Designing a minibinder against a bacterial hydrolase

The site on this bacterial hydrolase posed a problem of mixed chemistry. Nonpolar side chains lay among lysines, arginines and exposed backbone, so a binder had to cover greasy surface without stranding the polar groups beside it. Nothing here was measured: every structure and every outcome was a prediction.

Target sequence: MPQIAYIDVDDTLVRSVGTKRIPMVGTIAHVRKMKEAGWVLYCWSSGGGDYAKDSAKELGIEECFVGFLPKPEVMIDDVSPEKWRTLTVIHPAEIK

Starting binder, 82 residues: DVDVVVPDDLTDIEYDDYGYVYIFLKIKESKLKKIKKKLKAKFGKAIFTASAKNDVYLAYPAKDKNGDPYYVTVIIDLDADQ

The two are predicted to dock like this:
């Protein structure tokens, strides 16, 4: 069974420093390894799905993702995300 | 140890809480090959390279004195020659 991951853009795949958008290569390498291992990957952002797609293209990893999504402001679900038993949240600082 | 591989071209060094060190260089395009050679000698083979407009990005894995991993990203702003 394929595993699913959602990957954020800002402060996850890129960091803005002044006028530059600097690739976060640890996360980028990890995304490529997950794709190679058979993960189904989505990229999402509060900046919107088009922004997520453009960012992934700029970073050379657009093809790693099956979809690009905005982050929701509202989720309608009978179970809060904090209580999802199958969700693992990895902070970018944990990726080495 | 991420100090001063190319001091004359260095414009900034930044650190973050995510395990990244950012080394900002500004060089003439004709110096790029020399700078890449120096960076390879210091850090080894880059694990990531990219170009965007007038920027070249080179990234390297590294370990501190305690053996803890981090990443060095070198951001090279290229000036046109002449």
């Amino acid at each position: 069974m394929p595993q699913i991951a959602y990957i954020d853009v800002d402060d996850t795949l890129v960091r803005s420093v002044g006028t530059k958008r600097i690739p976060m290569v640890g996360t980028i390498a990890h995304v490529r390894k997950m794709k190679e291992a058979g993960w189904v990957l989505y990229c999402w952002s509060s900046g919107g799905g088009d922004y997520a797609k453009d960012s992934a293209k700029e970073l050379g990893i657009e093809e790693c993702f099956v979809g690009f999504l905005p982050k929701p402001e509202v989720m309608i679900d009978d179970v809060s995300p904090e209580k999802w038993r199958t969700l693992t949240v990895i902070h970018p600082a944990e990726i080495k | 140890d991420v100090d001063v591989v190319v001091p004359d071209d260095l414009t900034d060094i930044e650190y973050d809480d995510y395990g990244y060190v950012y080394i900002f260089l500004k060089i003439k395009e004709s110096k790029l090959k020399k700078i890449k050679k120096k960076l390879k000698a210091k850090f080894g083979k880059a694990i990531f390279t990219a170009s965007a407009k007038n920027d070249v990005y080179l990234a390297y894995p590294a370990k501190d004195k305690n053996g803890d991993p981090y990443y060095v990203t070198v951001i090279i702003d290229l000036d046109a020659d002449q």

The starting binder faced the site with its strands and a loop. Its Y22, F24, F48 and Y57 lay along the stretch from target R15 to V25, while D16 and D55 formed salt bridges with target R15 and K20. A script chose the swaps, and each mutant was built on and compared with the parent, the best design up to that point. Below, target residues are labelled as such, and all others belong to the binder.

Mutant 1. E14G, F24L and D77H were made together. E14 had grazed target V17, F24 had rested against it, and D77 had made no lasting contact. The mutant was predicted to underperform the parent and was dropped. It could not be placed on the target with confidence, so contacts offered no explanation and no single swap could be blamed.

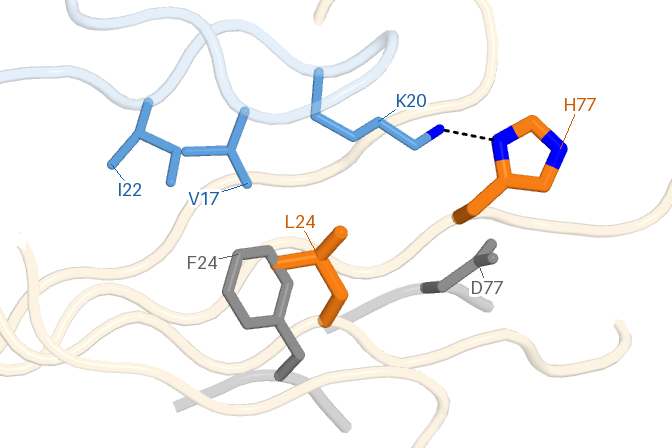
F24L and D77H near target V17, K20 and I22, with old side chains in gray, new ones in orange and target residues in blue. Here and below, any dashes link polar atoms that lie close in one sampled model; the description keeps to bonds found in a majority of the models.

Mutant 2. Y20R replaced a tyrosine that lay against target M24 and hydrogen-bonded to the backbone of target G26. Predicted binding went sharply downward, and the parent stayed. No reliable binding arrangement emerged. A flexible, charged arginine was probably a poor substitute for a ring that could both cover methionine and hold a polar group near the backbone.

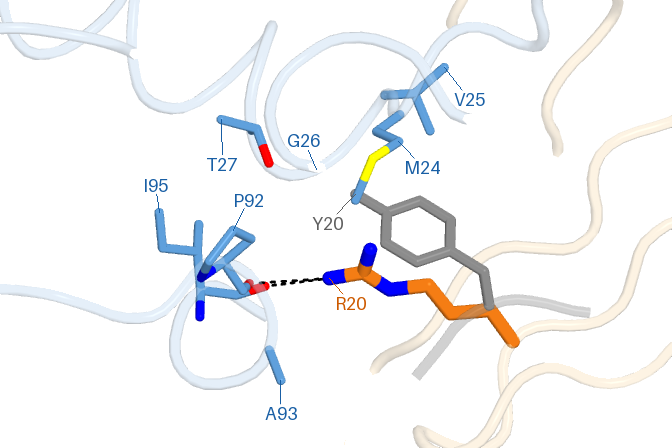
Y20R beside target M24, V25, G26 and T27.

Mutant 3. A50M lengthened a residue on the third strand that had no lasting contact with the target. The modelled interface was plausibly much more stable, and this mutant became the parent. M50 reached target P23, E58 and L59, and I47 came against target V25. The long, adaptable side chain probably covered nonpolar surface that alanine had been too short to reach.

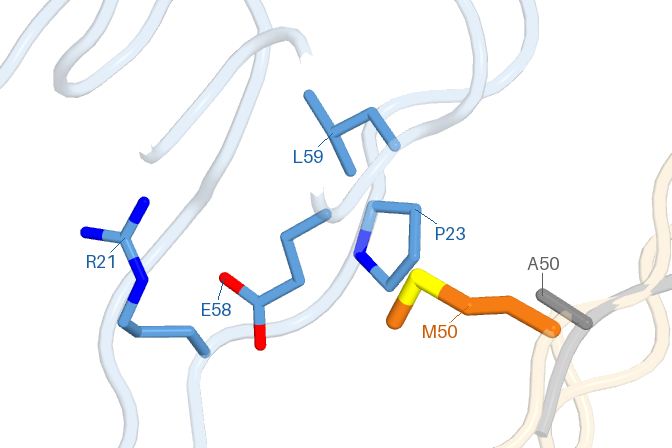
Position 50 in A50M, with target P23, E58 and L59.

Mutant 4. F48Y added a hydroxyl to a ring that sat against target P23, V25 and I28. The swap was expected to improve binding and was carried forward. Y48 kept those contacts and gained a hydrogen bond to the backbone of target L59. The benefit likely came from satisfying a polar group at the edge of the patch without giving up any packing.

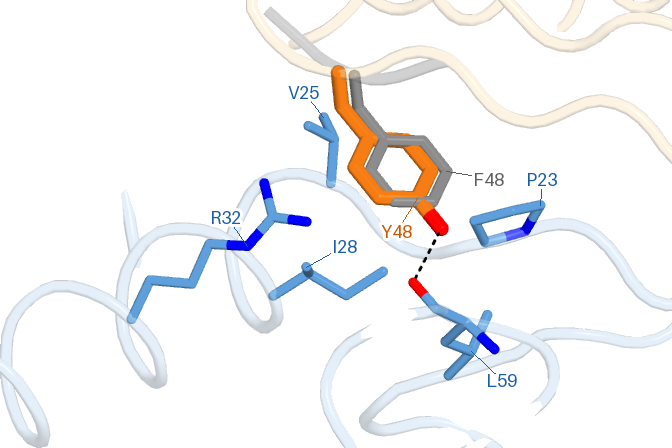
F48Y among target P23, V25, I28, R32 and L59.

Mutant 5. Y18W, Y48V and I75A came together. Y18 had touched target D11, M24, H91, P92 and A93, and its backbone had bonded to target K96. Y48 had held the contacts just described, and I75 had met target I22. Under these swaps the predicted interface became much weaker, and they were discarded. The complex could not be modelled confidently. Crowding at 18 or lost packing at 48 and 75 might each have contributed.

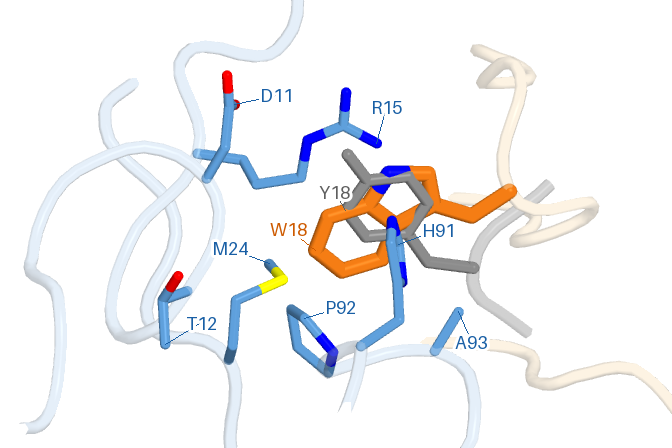
Y18W with target D11, R15, M24, H91, P92 and A93.

Mutant 6. D9V, Y57F and A59G were combined. D9 had made no lasting contact, Y57 had lain over target I22 and P23, and A59 had touched target V25. The mutant outperformed the parent in prediction, and all three swaps were kept. V9 stayed out of contact, F57 retained the old partners, and G59 only brushed target V25. D17 gained a salt bridge with target R15, and Y18 a hydrogen bond to the backbone of target D11, while D16 and I47 lost some packing. A small shift in seating may have helped, but no swap could be credited individually.

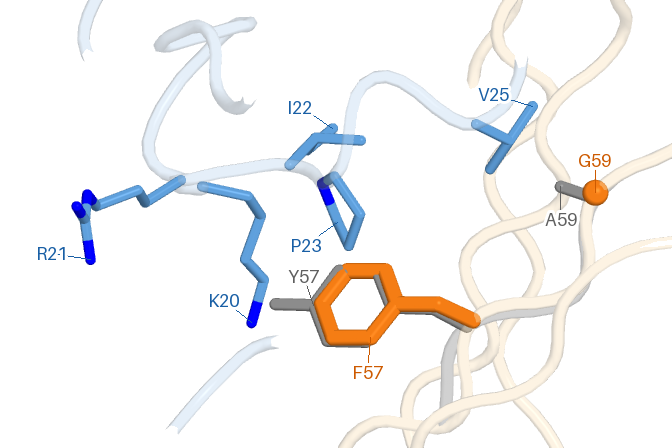
Y57F and A59G beside target I22, P23 and V25.

Mutant 7. Y71F was joined by D77E and D81N. Y71 had lain against target V25, G26 and K96 and hydrogen-bonded to the backbone of that lysine; neither aspartate had a steady partner. Computed binding moved downward, so the parent stood. F71 kept the packing without the bond, E77 grazed target K20, and N81 stayed clear. Y18 also lost its bonds to target D11 and K96. The missing hydroxyl was a plausible cause, though this mutant did not isolate it.

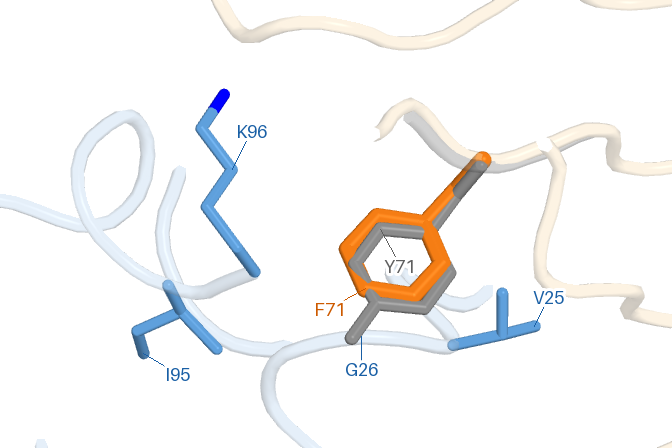
Y71F near target V25, G26, I95 and K96.

Mutant 8. I75V shortened a side chain that leaned on target I22. The predicted interface was about as stable as before, and the swap was not kept. Valine still reached the same residue, suggesting that either branched nonpolar side chain sufficed.

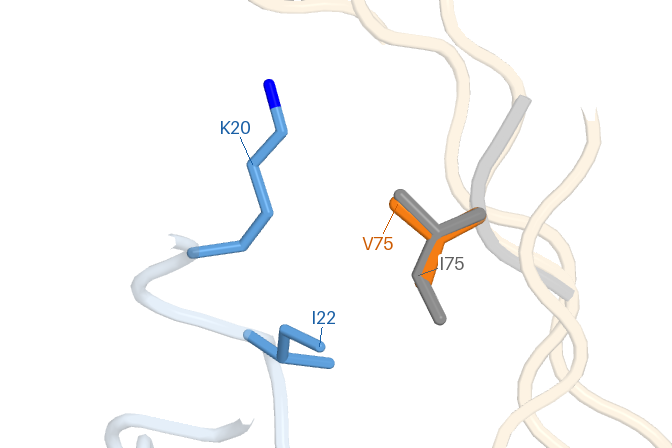
I75V next to target K20 and I22.

Mutant 9. Y71F, made alone, removed the hydroxyl from the tyrosine that touched target V25, G26 and K96 and bonded to the lysine's backbone. It was expected to weaken binding greatly and was rejected. F71 kept its neighbours and added target I95, but the hydrogen bond vanished, as did the backbone bond from Y18 to target K96. New contacts elsewhere, including a bond from Y20 to the backbone of target T27, did not compensate. The hydroxyl appeared to secure the end of the target chain in a way that packing could not.

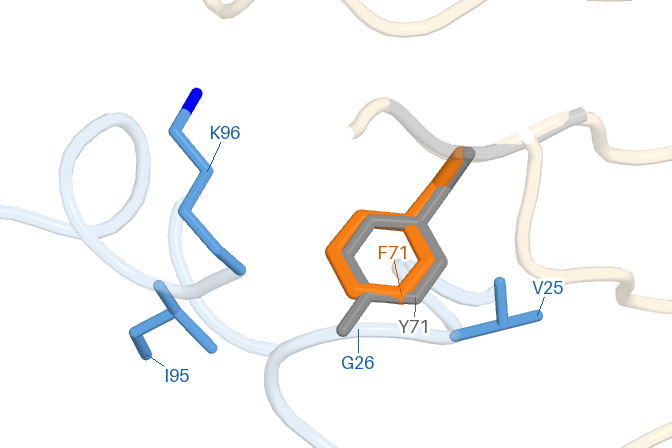
The single swap Y71F, with target V25, G26, I95 and K96.

Mutant 10. D77E extended an acidic side chain that had no regular target partner. The modelled interface became neither stronger nor weaker, and the parent was retained. E77 did form a salt bridge with target K20. Such pairs often yield little when exposed, because water already solvates both charges well.

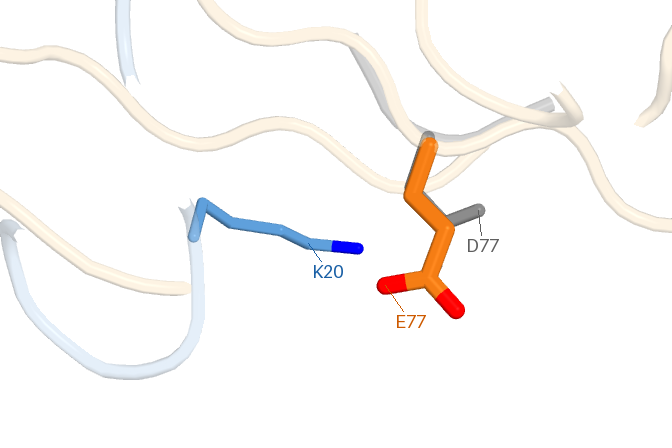
D77E and target K20.

Mutant 11. K53G removed a loop side chain that had not engaged the target. The mutant was predicted to perform like the parent and was set aside. Glycine made no contact either, and the loop apparently tolerated the added flexibility.

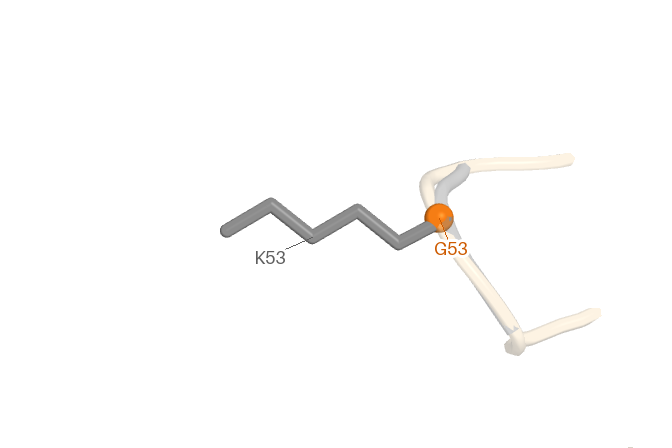
K53G, with no target residue close enough to be drawn.

Mutant 12. T11E and I35V accompanied Y71F. T11 and the helix residue I35 had no steady contacts, whereas Y71 had its packing and its bond to target K96. The predicted direction of binding was downward, and the parent remained. E11 and V35 stayed off the target. F71 lacked the hydrogen bond, and Y18 lost its bonds to target D11 and K96. Y71F alone could account for a decline, although the contacts did not explain why this one was milder than in mutant 9.

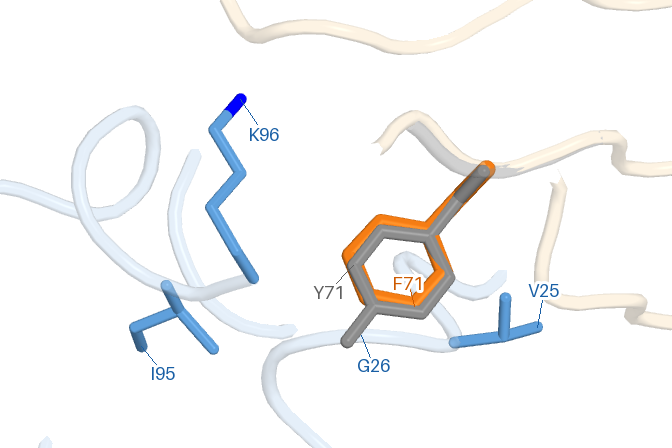
Y71F against target V25, G26, I95 and K96.

Mutant 13. T73V put a methyl in place of the hydroxyl on a threonine that skimmed target I22, P23 and V25. The modelled interface was plausibly as stable as before, so the swap was not adopted. V73 sat more firmly against target I22 and V25, and Y20 gained a bond to the backbone of target V25. Y18, however, lost its contact with target M24 and its backbone bond to target K96. Gains and losses may have cancelled, and that Y18 bond did not seem essential by itself.

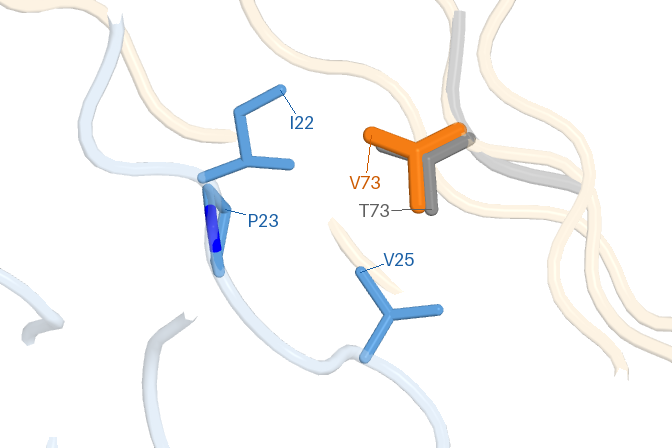
T73V facing target I22, P23 and V25.

Mutant 14. V2I enlarged a residue near the binder's N-terminus that had no lasting target contact. It was expected to leave binding as it was, and the parent was unchanged. I2 also stayed off the interface, which probably left the extra carbon nothing to contribute.

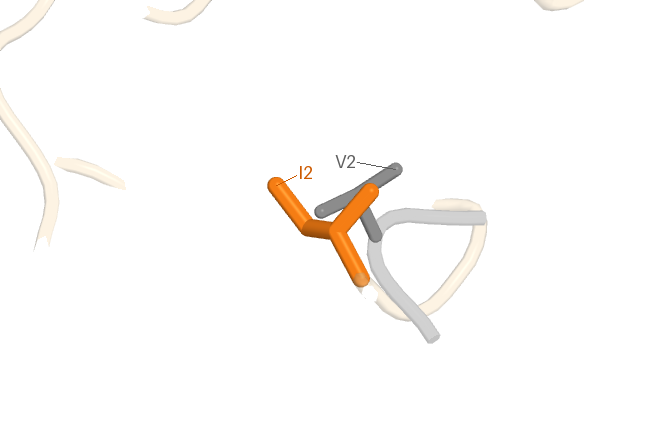
V2I, with no target residue within drawing range.

Mutant 15. I47Y introduced a large ring where isoleucine had lightly touched target V25 and A29. Under this swap the computed interface became far weaker, and it was dropped. Y47 made fuller contact with both residues, Y18 lost its backbone bond to target K96, and D16, Y20 and I75 picked up contacts. These changes did not explain so large a fall. The ring may have been too bulky to let the rest of the binder sit well.

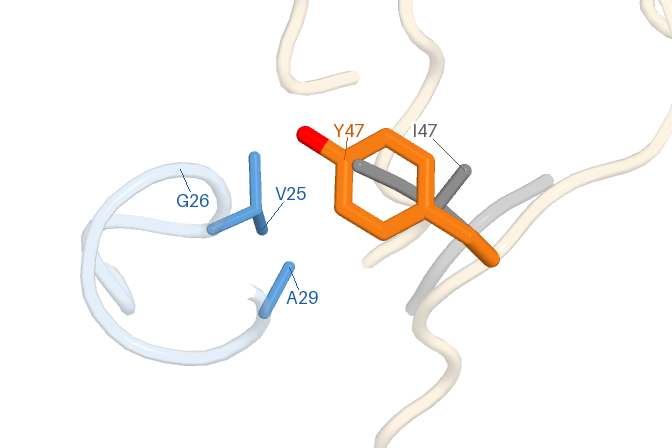
I47Y beside target V25, G26 and A29.

Mutant 16. Y71H placed a smaller polar ring where tyrosine had met target V25, G26 and K96 and bonded to the lysine's backbone. The mutant was predicted to underperform the parent badly and was not kept. H71 preserved the packing but made no hydrogen bond, and Y18 lost its bonds to target D11 and K96. Taken with Y71F, this suggested that the position needed tyrosine's reach as well as a polar group.

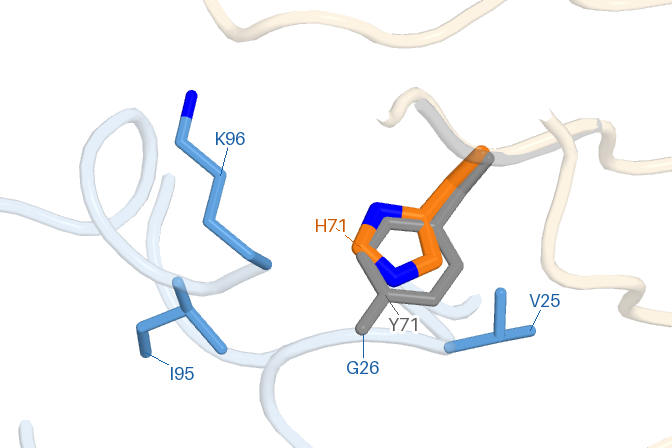
Y71H with target V25, G26, I95 and K96.

Mutant 17. Y18G removed a loop side chain that touched target D11, R15, M24, H91, P92 and A93. Y18 had also bonded to the backbone of target D11 and, through its own backbone, to target K96. Predicted binding trended downward, and the parent stood. G18 merely brushed target A93, and the salt bridge between D17 and target R15 disappeared. The loss probably reflected the space left empty between those target segments.

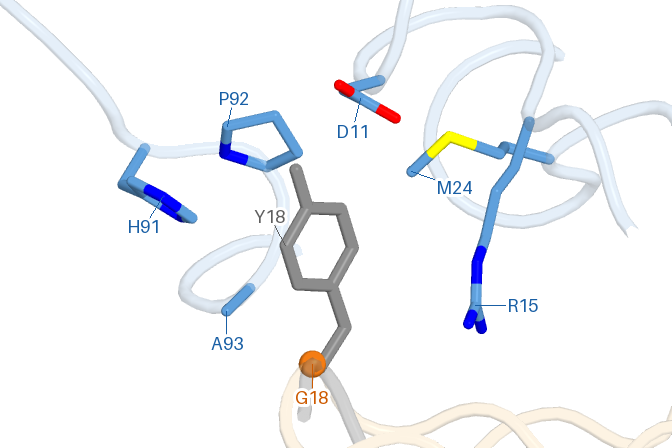
Y18G amid target D11, R15, M24, H91, P92 and A93.

Mutant 18. P7G, Y71F and D77E were made together. Of the old residues, only Y71 had steady contacts, with target V25, G26 and K96. The modelled interface was plausibly far less stable, and the mutant was discarded. G7 made no contact, E77 grazed target K20, and both F71 and Y18 lacked their bonds to target K96. Since D77E alone had been neutral and Y71F alone very costly, the lost hydroxyl was the likeliest cause. P7G was never isolated.

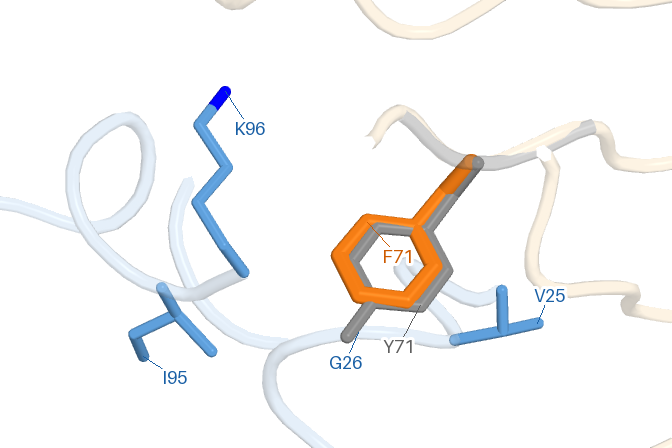
Y71F shown with target V25, G26, I95 and K96.

Mutant 19. Y18A cut back to a methyl the tyrosine lying among target D11, R15, M24 and H91 to A93. The swap was expected to weaken binding severely and was rejected. A18 touched only target A93. D16 and D17 both lost their salt bridges with target R15, although E14 gained one. As with glycine, a small residue apparently could not stand in for the ring. The wider loss of salt bridges might explain why alanine fared worse, but that was uncertain.

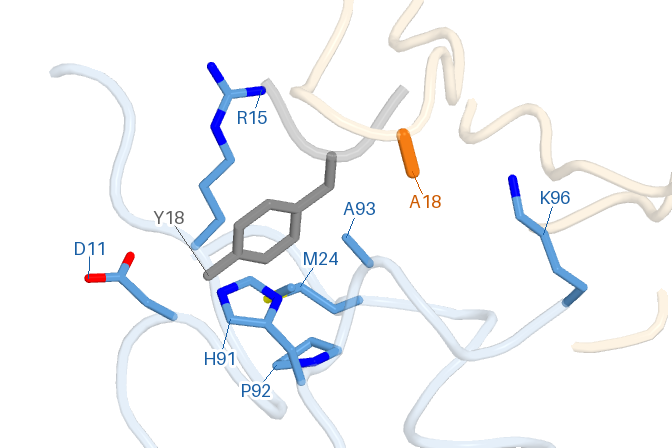
Y18A with target D11, R15, M24, H91, A93 and K96.

The best design overall was mutant 6, carrying D9V, F48Y, A50M, Y57F and A59G. It was predicted to bind far better than the starting binder, and its interface was modelled with confidence.

Final sequence: DVDVVVPDVLTDIEYDDYGYVYIFLKIKESKLKKIKKKLKAKFGKAIYTMSAKNDVFLGYPAKDKNGDPYYVTVIIDLDADQ

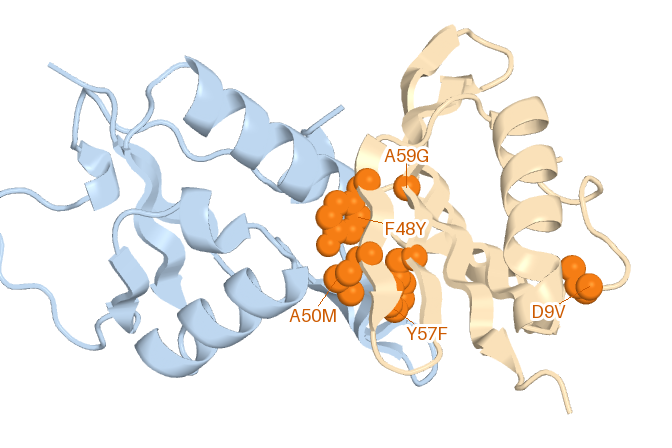
The whole final complex, with the target in pale blue, the binder in pale orange and side chains that differ from the start as orange spheres.

For this target, the predictions favored tyrosines that combined packing with a hydrogen bond to the target backbone. Y18 lay among target D11, M24 and H91 to A93, Y20 bonded to target G26, Y48 to target L59, and Y71 to target K96. They also favored a long nonpolar side chain, methionine, at position 50 to cover target P23 and L59. Aromatic rings at 22, 24 and 57 lined target V17, I22 and P23, while D16, D17 and D55 paired with target R15 and K20, though these contributions were not tested singly. Isoleucine and valine served equally at 75, as did threonine and valine at 73.

The predictions argued against arginine at 20, small residues at 18, phenylalanine or histidine at 71, and a bulky tyrosine at 47. An extra salt bridge from position 77 and single swaps away from the interface brought no expected gain.